Researcher: What surface does this minibinder cover on its target, the bacterial frizzy aggregation protein FrzB?

The target sequence is MDLLFFDIGATLYGTDASQVLRIDRALPEDLTLAELGLPHRGNRAIVFDTPEGEAHLKVDAVHGVRSIPVNSLRRMPPTAGAAAYAVGVCLEEARTVLLIDLVETARTQGRH

The starting binder is GESVEQLVKRVAKLLNEPPDKDGVYGLIYEVHMLQVEAEKAEANGSKKERKKTKKKVKRELKKYIKKVKKYL

Structure prediction before any mutation:
Amino acid sequence: MDLLFFDIGATLYGTDASQVLRIDRALPEDLTLAELGLPHRGNRAIVFDTPEGEAHLKVDAVHGVRSIPVNSLRRMPPTAGAAAYAVGVCLEEARTVLLIDLVETARTQGRH
Amino acid sequence: GESVEQLVKRVAKLLNEPPDKDGVYGLIYEVHMLQVEAEKAEANGSKKERKKTKKKVKRELKKYIKKVKKYL
Repeated sequence: MDLLFFDIGATLYGTDASQVLRIDRALPEDLTLAELGLPHRGNRAIVFDTPEGEAHLKVDAVHGVRSIPVNSLRRMPPTAGAAAYAVGVCLEEARTVLLIDLVETARTQGRH
Repeated sequence: GESVEQLVKRVAKLLNEPPDKDGVYGLIYEVHMLQVEAEKAEANGSKKERKKTKKKVKRELKKYIKKVKKYL
């Protein structure tokens, strides 16, 4: 599975690269992952498709796409109480990674 | 002592070495969110709140290191 890796603050996230259209400059109205409570201070945004059109998620850094074995990805335990867009976890070079469903971020963080 | 970042790296390294266990993957999320908690306090907290939160996060990460070392 191809994952796009990115930072918010000093923490690492991944998402399905097949949903990503491009990386663009961040705009003030772009989505953030508000439940984290972190400032989103970067000038980049992940642009992705939703059923309602294109959406933009503001991120602090983009590291690129890597192919990750599907059996190394783990579903978010239902008892974790994680935000709806946080759908799984994995490890990348001794860092914890939170896997993000981009479409779900648009549904939970956005206004149409 | 160790910083929050150094403790997170120790937990992540331990989680990567042992064979897969379902309970271990729940810890990945918890470790990730502890790091977020410390960073949130750094960004928004008073000096007292930042110190208190770092102490709490370090204590929890040390507990997770012990828990993972008991793994199979």

Modeller: It covers a largely nonpolar patch of strands and neighbouring loops. All structures and binding effects here are computed, not measured. Each round alters the baseline, the best binder so far, and only improvements carry forward.

Researcher: Is methionine in place of Ala12, with asparagine in place of Val36, an upgrade?

Modeller: No, a predicted downgrade. Ala12 rests against target Ala94 and Arg95, whereas methionine only grazes Thr96. Asparagine hydrogen-bonds to target Leu36's backbone but gives up valine's packing on Thr11 and Leu38. Either loss could matter.

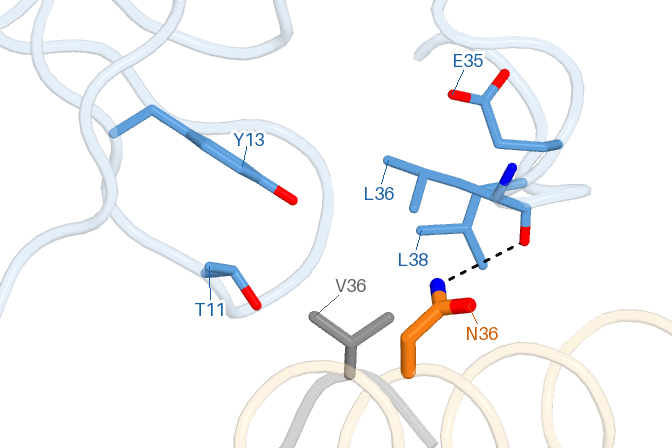
Asparagine in place of Val36 near target Thr11, Leu36 and Leu38, with the old side chain gray, the new orange and target residues blue. Only one of the repeated predictions is pictured each time, with dashes for its possible hydrogen bonds; the text follows the consensus of the predictions, so the two can differ.

Researcher: Should valine in place of Asn16 leave binding intact, or change it?

Modeller: Leave it intact, by prediction. Both side chains, on the binder's first helix, merely brush target Leu91.

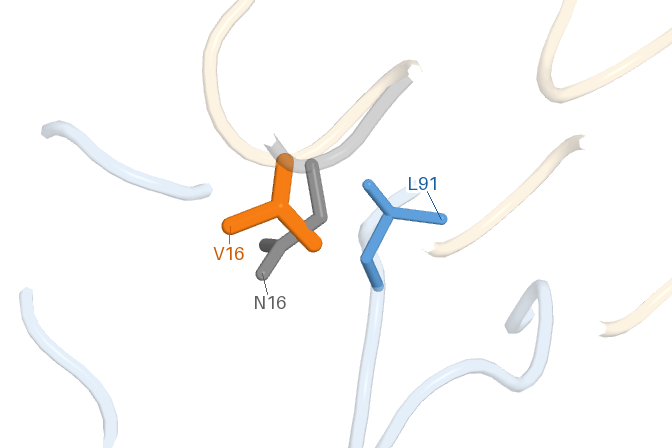
Valine in place of Asn16, beside target Leu91.

Researcher: Would serine in place of Gly26, isoleucine in place of Glu39 and arginine in place of Lys40 destabilise the complex?

Modeller: Yes, severe destabilisation is predicted. On the binder's second helix, Glu39 lies against target Gly9, Ala10 and Leu38, making a hydrogen bond to Ala10's backbone that isoleucine's side chain cannot. Lys40 meets target Gly37, and Gly26 grazes target Pro77. The variant cannot be placed reliably, so the cause is uncertain.

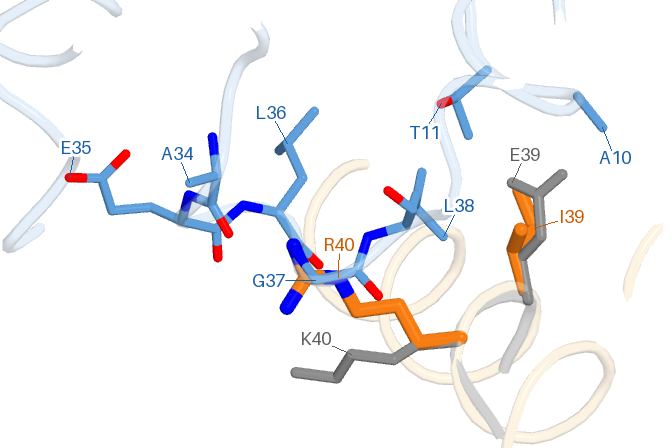
Isoleucine in place of Glu39 and arginine in place of Lys40, overlaid on the earlier pose near target Ala10, Gly37 and Leu38.

Researcher: Do glutamate in place of Asn16 and proline in place of His32 make the binder less effective?

Modeller: Yes, far less effective in the prediction, with no dependable binding arrangement. His32 nestles among the target's strands, hydrogen-bonding to Tyr13 and Thr96. Proline probably disrupts the binder's second helix there, though this round doesn't isolate it.

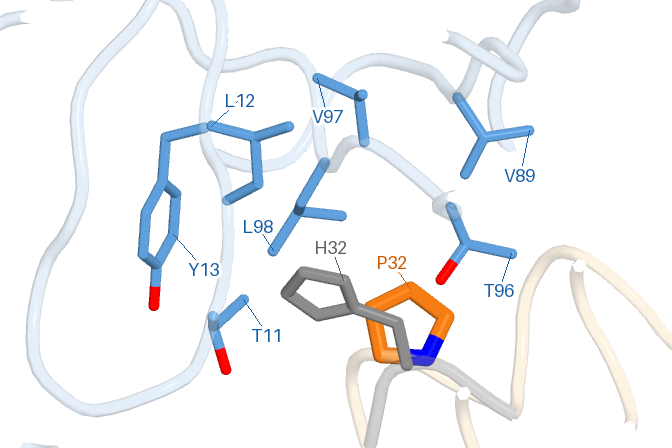
Proline in place of His32, near target Thr11, Tyr13, Thr96 and Leu98.

Researcher: I need something at least as good as the baseline. Does methionine in place of Leu15 clear that bar?

Modeller: Yes, it is predicted to surpass it, and becomes the baseline. Leucine scarcely reaches target Leu91, while methionine settles against it, presumably helped by its longer, flexible chain.

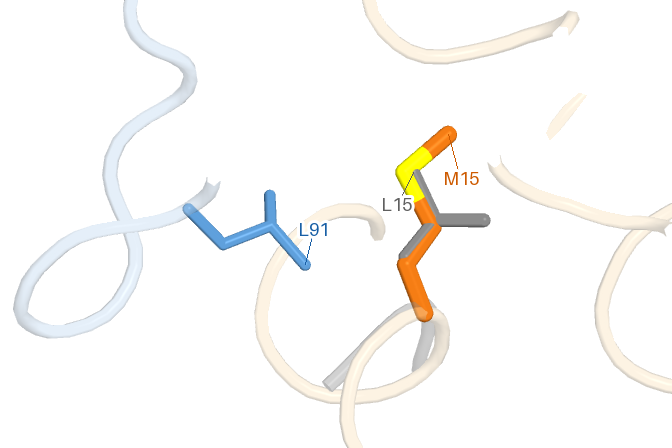
Methionine in place of Leu15, beside target Leu91.

Researcher: Are arginine in place of Lys9, asparagine in place of Gly26 and methionine in place of Gln35 an upgrade?

Modeller: No, a large predicted downgrade. Position 35 loosens against target Thr11, and binder positions 9 and 13 lose touch with target Ala94. Asparagine gains no lasting contact. No single change can be blamed.

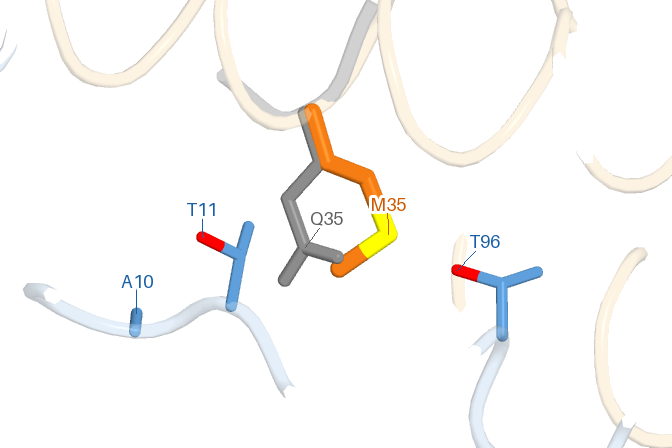
Methionine in place of Gln35, near target Ala10, Thr11 and Thr96.

Researcher: Should I expect glutamate in place of Pro19 to alter binding?

Modeller: Yes, for the worse, as modelled. Neither residue keeps contact with the target from this loop, yet packing on target Ala94 shifts from binder Ala12 and Lys13 to Val8. Losing proline's rigidity may let the first helix resettle in this baseline.

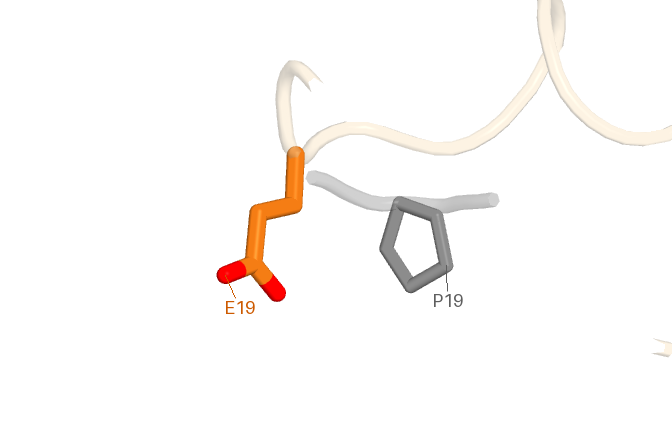
Glutamate in place of Pro19, with the old binder overlaid on the new pose and no target residue nearby.

Researcher: Would glutamate in place of Lys9 and alanine in place of Tyr25 destabilise the complex?

Modeller: Yes, it is predicted to be much less stable. Tyr25 leans on target Arg74, whereas alanine meets target Val89. Position 9 still skims target Ala94, but binder Met15 loses its packing on target Leu91. The changes' separate effects are unknown.

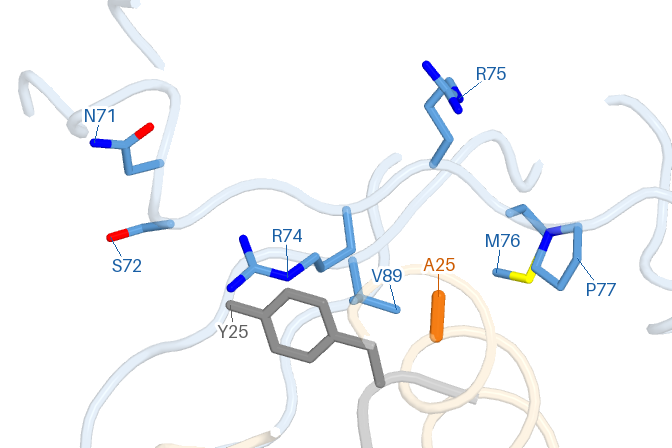
Alanine in place of Tyr25, near target Arg74, Pro77 and Val89.

Researcher: Do leucine in place of Met15 and histidine in place of Asn16 make the binder less effective?

Modeller: Yes, weaker binding is expected. Both new residues only brush target Leu91. Undoing methionine's packing plausibly explains it, despite a regained hydrogen bond from binder Tyr25 to target Arg74.

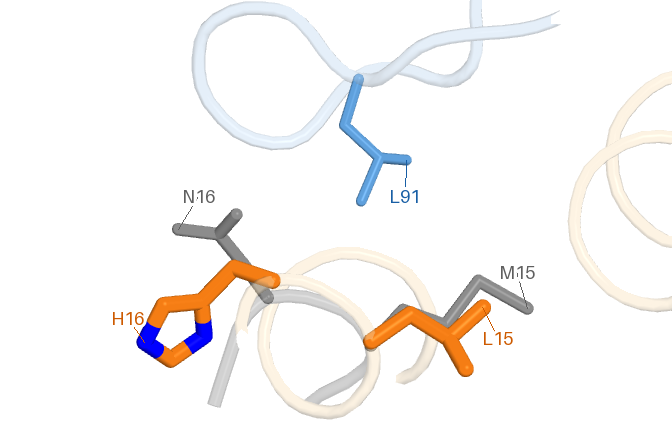
Leucine in place of Met15 and histidine in place of Asn16, beside target Leu91.

Researcher: Does a variant with alanine in place of Val8, glutamate in place of Asn16 and glutamine in place of Glu17 at least match the baseline?

Modeller: Yes, it is predicted to beat it, and all three carry forward. Where asparagine hardly reaches, Glu16 packs against target Leu91 and hydrogen-bonds to the backbone of Glu93 and Ala94. Carboxylates suit exposed backbone amides, and positions 8 and 17 stay off the target, so Glu16 is the likeliest contributor, though unproven.

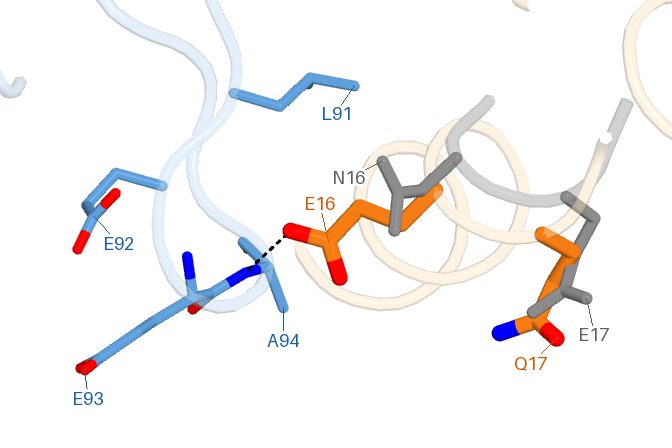
Glutamate in place of Asn16 and glutamine in place of Glu17, near target Leu91, Glu93 and Ala94.

Researcher: Is alanine in place of Tyr25, with leucine in place of Gly26, an upgrade?

Modeller: No, a steep predicted downgrade. Alanine keeps target Arg74 and adds Pro77, and leucine reaches target Ala80. However, the binder's first helix loses packing on target Leu91, Ala94 and Arg95, perhaps outweighing those gains.

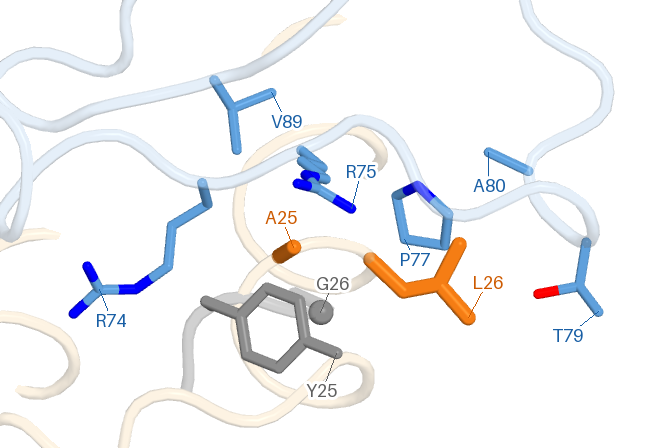
Alanine in place of Tyr25 and leucine in place of Gly26, near target Arg74, Pro77 and Ala80.

Researcher: Should lysine in place of Gly23, alanine in place of Tyr25 and glutamate in place of Lys69 leave binding intact?

Modeller: No, predicted binding is far worse. Alanine again meets target Arg74 and Pro77, while first-helix contacts with target Glu93, Ala94 and Arg95 are lost. Positions 23 and 69 make no lasting target contact before or after, leaving the cause unclear.

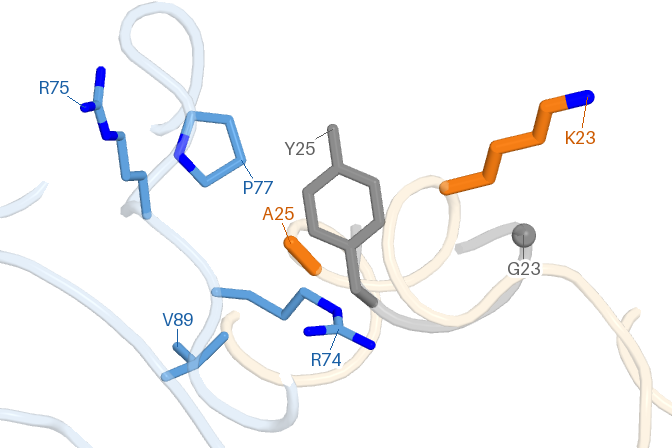
Alanine in place of Tyr25 and lysine in place of Gly23, near target Arg74 and Pro77.

Researcher: Would leucine in place of Gly26 alone destabilise the complex?

Modeller: Yes, greatly, according to the prediction. Glycine has no regular partner, and leucine only skims target Pro77 and Ala80, while binder Asp22 loses its salt bridge to target Arg74. Bulk seems to fit poorly beside this target loop, which could also explain the earlier leucine pairing.

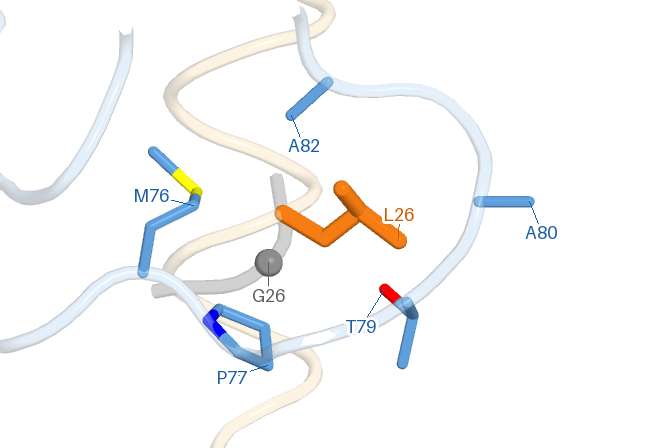
Leucine in place of Gly26 near target Pro77 and Ala80, with the old binder overlaid on the new pose.

Researcher: Do valine in place of Pro18 and alanine in place of Tyr25 make the binder less effective?

Modeller: No, it is predicted to be more effective, and this becomes the baseline. Alanine retains tyrosine's contact with target Arg74, and binder Lys21 joins it. Loop position 18 stays off the target. Since Ala25 fares badly in other combinations, valine may help indirectly by reshaping the loop.

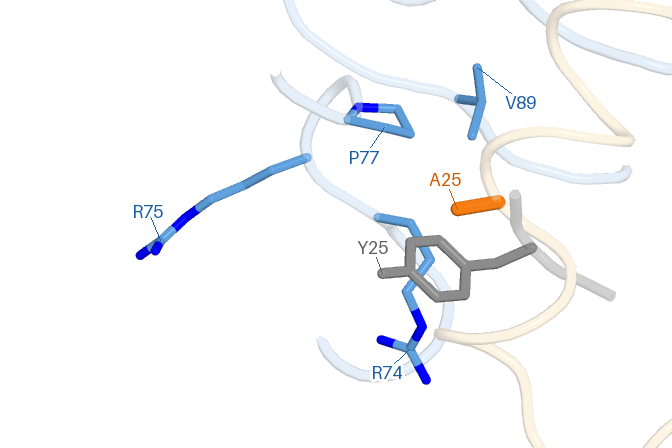
Alanine in place of Tyr25, near target Arg74, Pro77 and Val89.

Researcher: Does glutamate in place of Pro19 clear the bar this baseline sets?

Modeller: Yes, it is a predicted match, so proline stays. Neither engages the target. The same change hurts in the earlier round, suggesting its effect depends on the surrounding sequence.

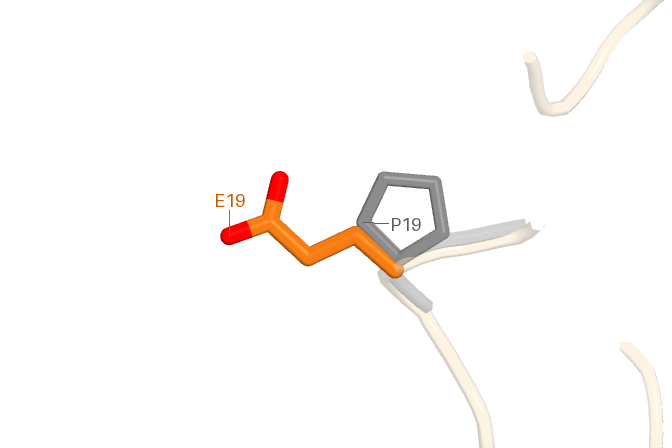
Glutamate in place of Pro19, with no target residue nearby.

Researcher: Is arginine in place of Lys62 an upgrade?

Modeller: No, more of a sidegrade, as computed. It preserves the charge at a third-helix position outside the interface.

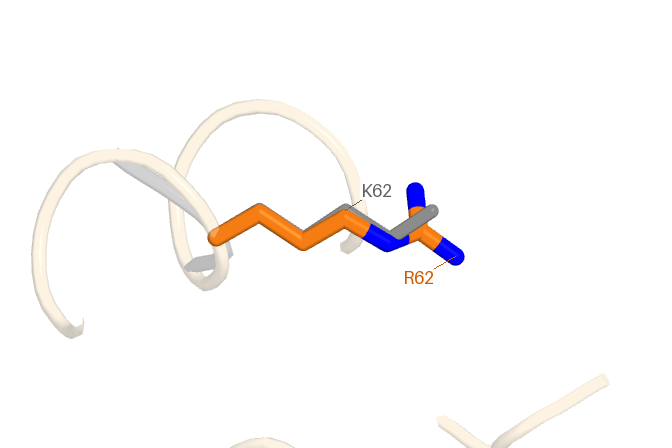
Arginine in place of Lys62, with no target residue nearby.

Researcher: Should lysine in place of Ile28 and arginine in place of Glu39 leave binding intact, or change it?

Modeller: Change it, much for the worse in the prediction, and the binder shifts. Ile28 covers target Val89, Leu91 and Thr96, but lysine keeps only Thr96, probably because charge suits that greasy patch poorly. Arginine trades glutamate's hold on target Gly9, Ala10 and Leu38 for a hydrogen bond to Thr11. Both may contribute.

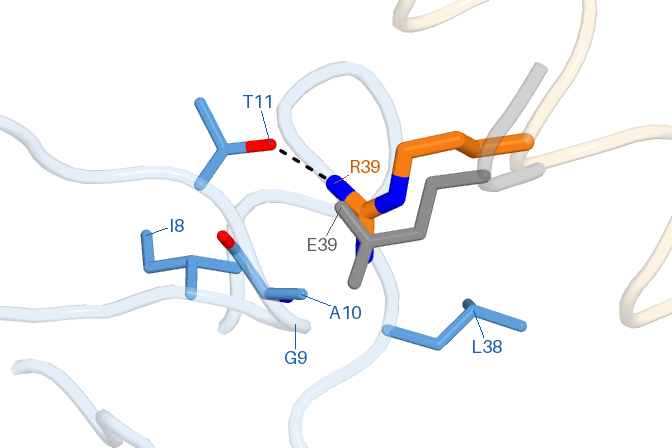
Arginine in place of Glu39, near target Gly9, Ala10, Thr11 and Leu38.

Researcher: Would leucine in place of Met15, phenylalanine in place of His32 and glutamine in place of Glu39 destabilise the complex?

Modeller: No, predicted stability stays about the same, so the baseline stands. Leucine now reaches target Leu91. Phenylalanine keeps histidine's packing without its hydrogen bonds, while glutamine keeps glutamate's contacts and adds a hydrogen bond to target Thr11. Gains and losses may cancel.

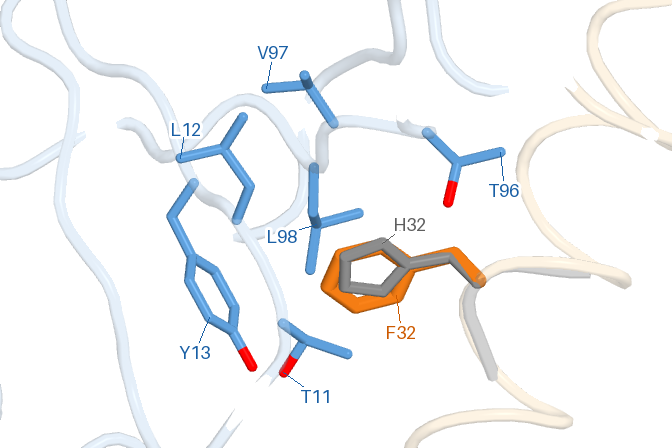
Phenylalanine in place of His32, near target Thr11, Tyr13, Thr96 and Leu98.

Researcher: Which design is best overall?

Modeller: The one carrying Ala8, Met15, Glu16, Gln17, Val18 and Ala25. Its interface is confidently modelled, and its predicted binding is far better than the starting binder's.

Its sequence is GESVEQLAKRVAKLMEQVPDKDGVAGLIYEVHMLQVEAEKAEANGSKKERKKTKKKVKRELKKYIKKVKKYL

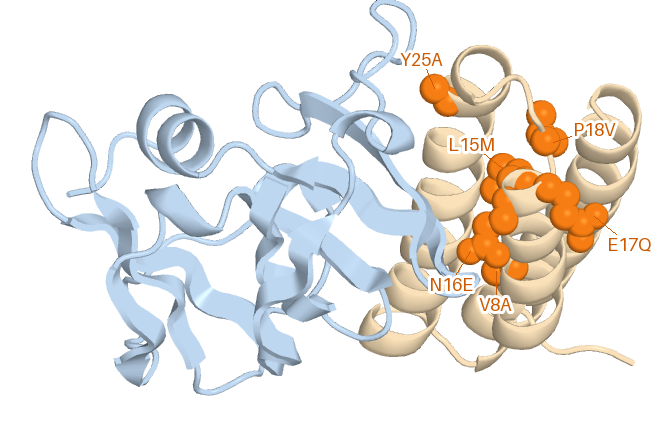
The whole final complex, with the target pale blue, the binder pale orange and side chains that differ from the start as orange spheres.

Researcher: What does this target want from a binder?

Modeller: The predictions favor a helix with nonpolar side chains across the target's strands: Ile28 on target Val89 and Leu91, Tyr29 on target Met76 and Leu98, and Val36 on target Leu36 and Leu38. Binder position 32 suits a ring against target Tyr13 and Thr96, and position 39 suits glutamate or glutamine bonding to target Ala10's backbone.

On the first helix, they favor methionine at 15 against target Leu91 and, less certainly, a small residue at 12 and glutamate at 16 beside target Ala94. Around target Arg74, they favor keeping binder Asp22's salt bridge, and alanine at 25 succeeds only alongside Val18. They argue against enlarging binder Gly26 and, from combined changes only, against proline at 32, lysine at 28, asparagine at 36, and isoleucine or arginine at 39.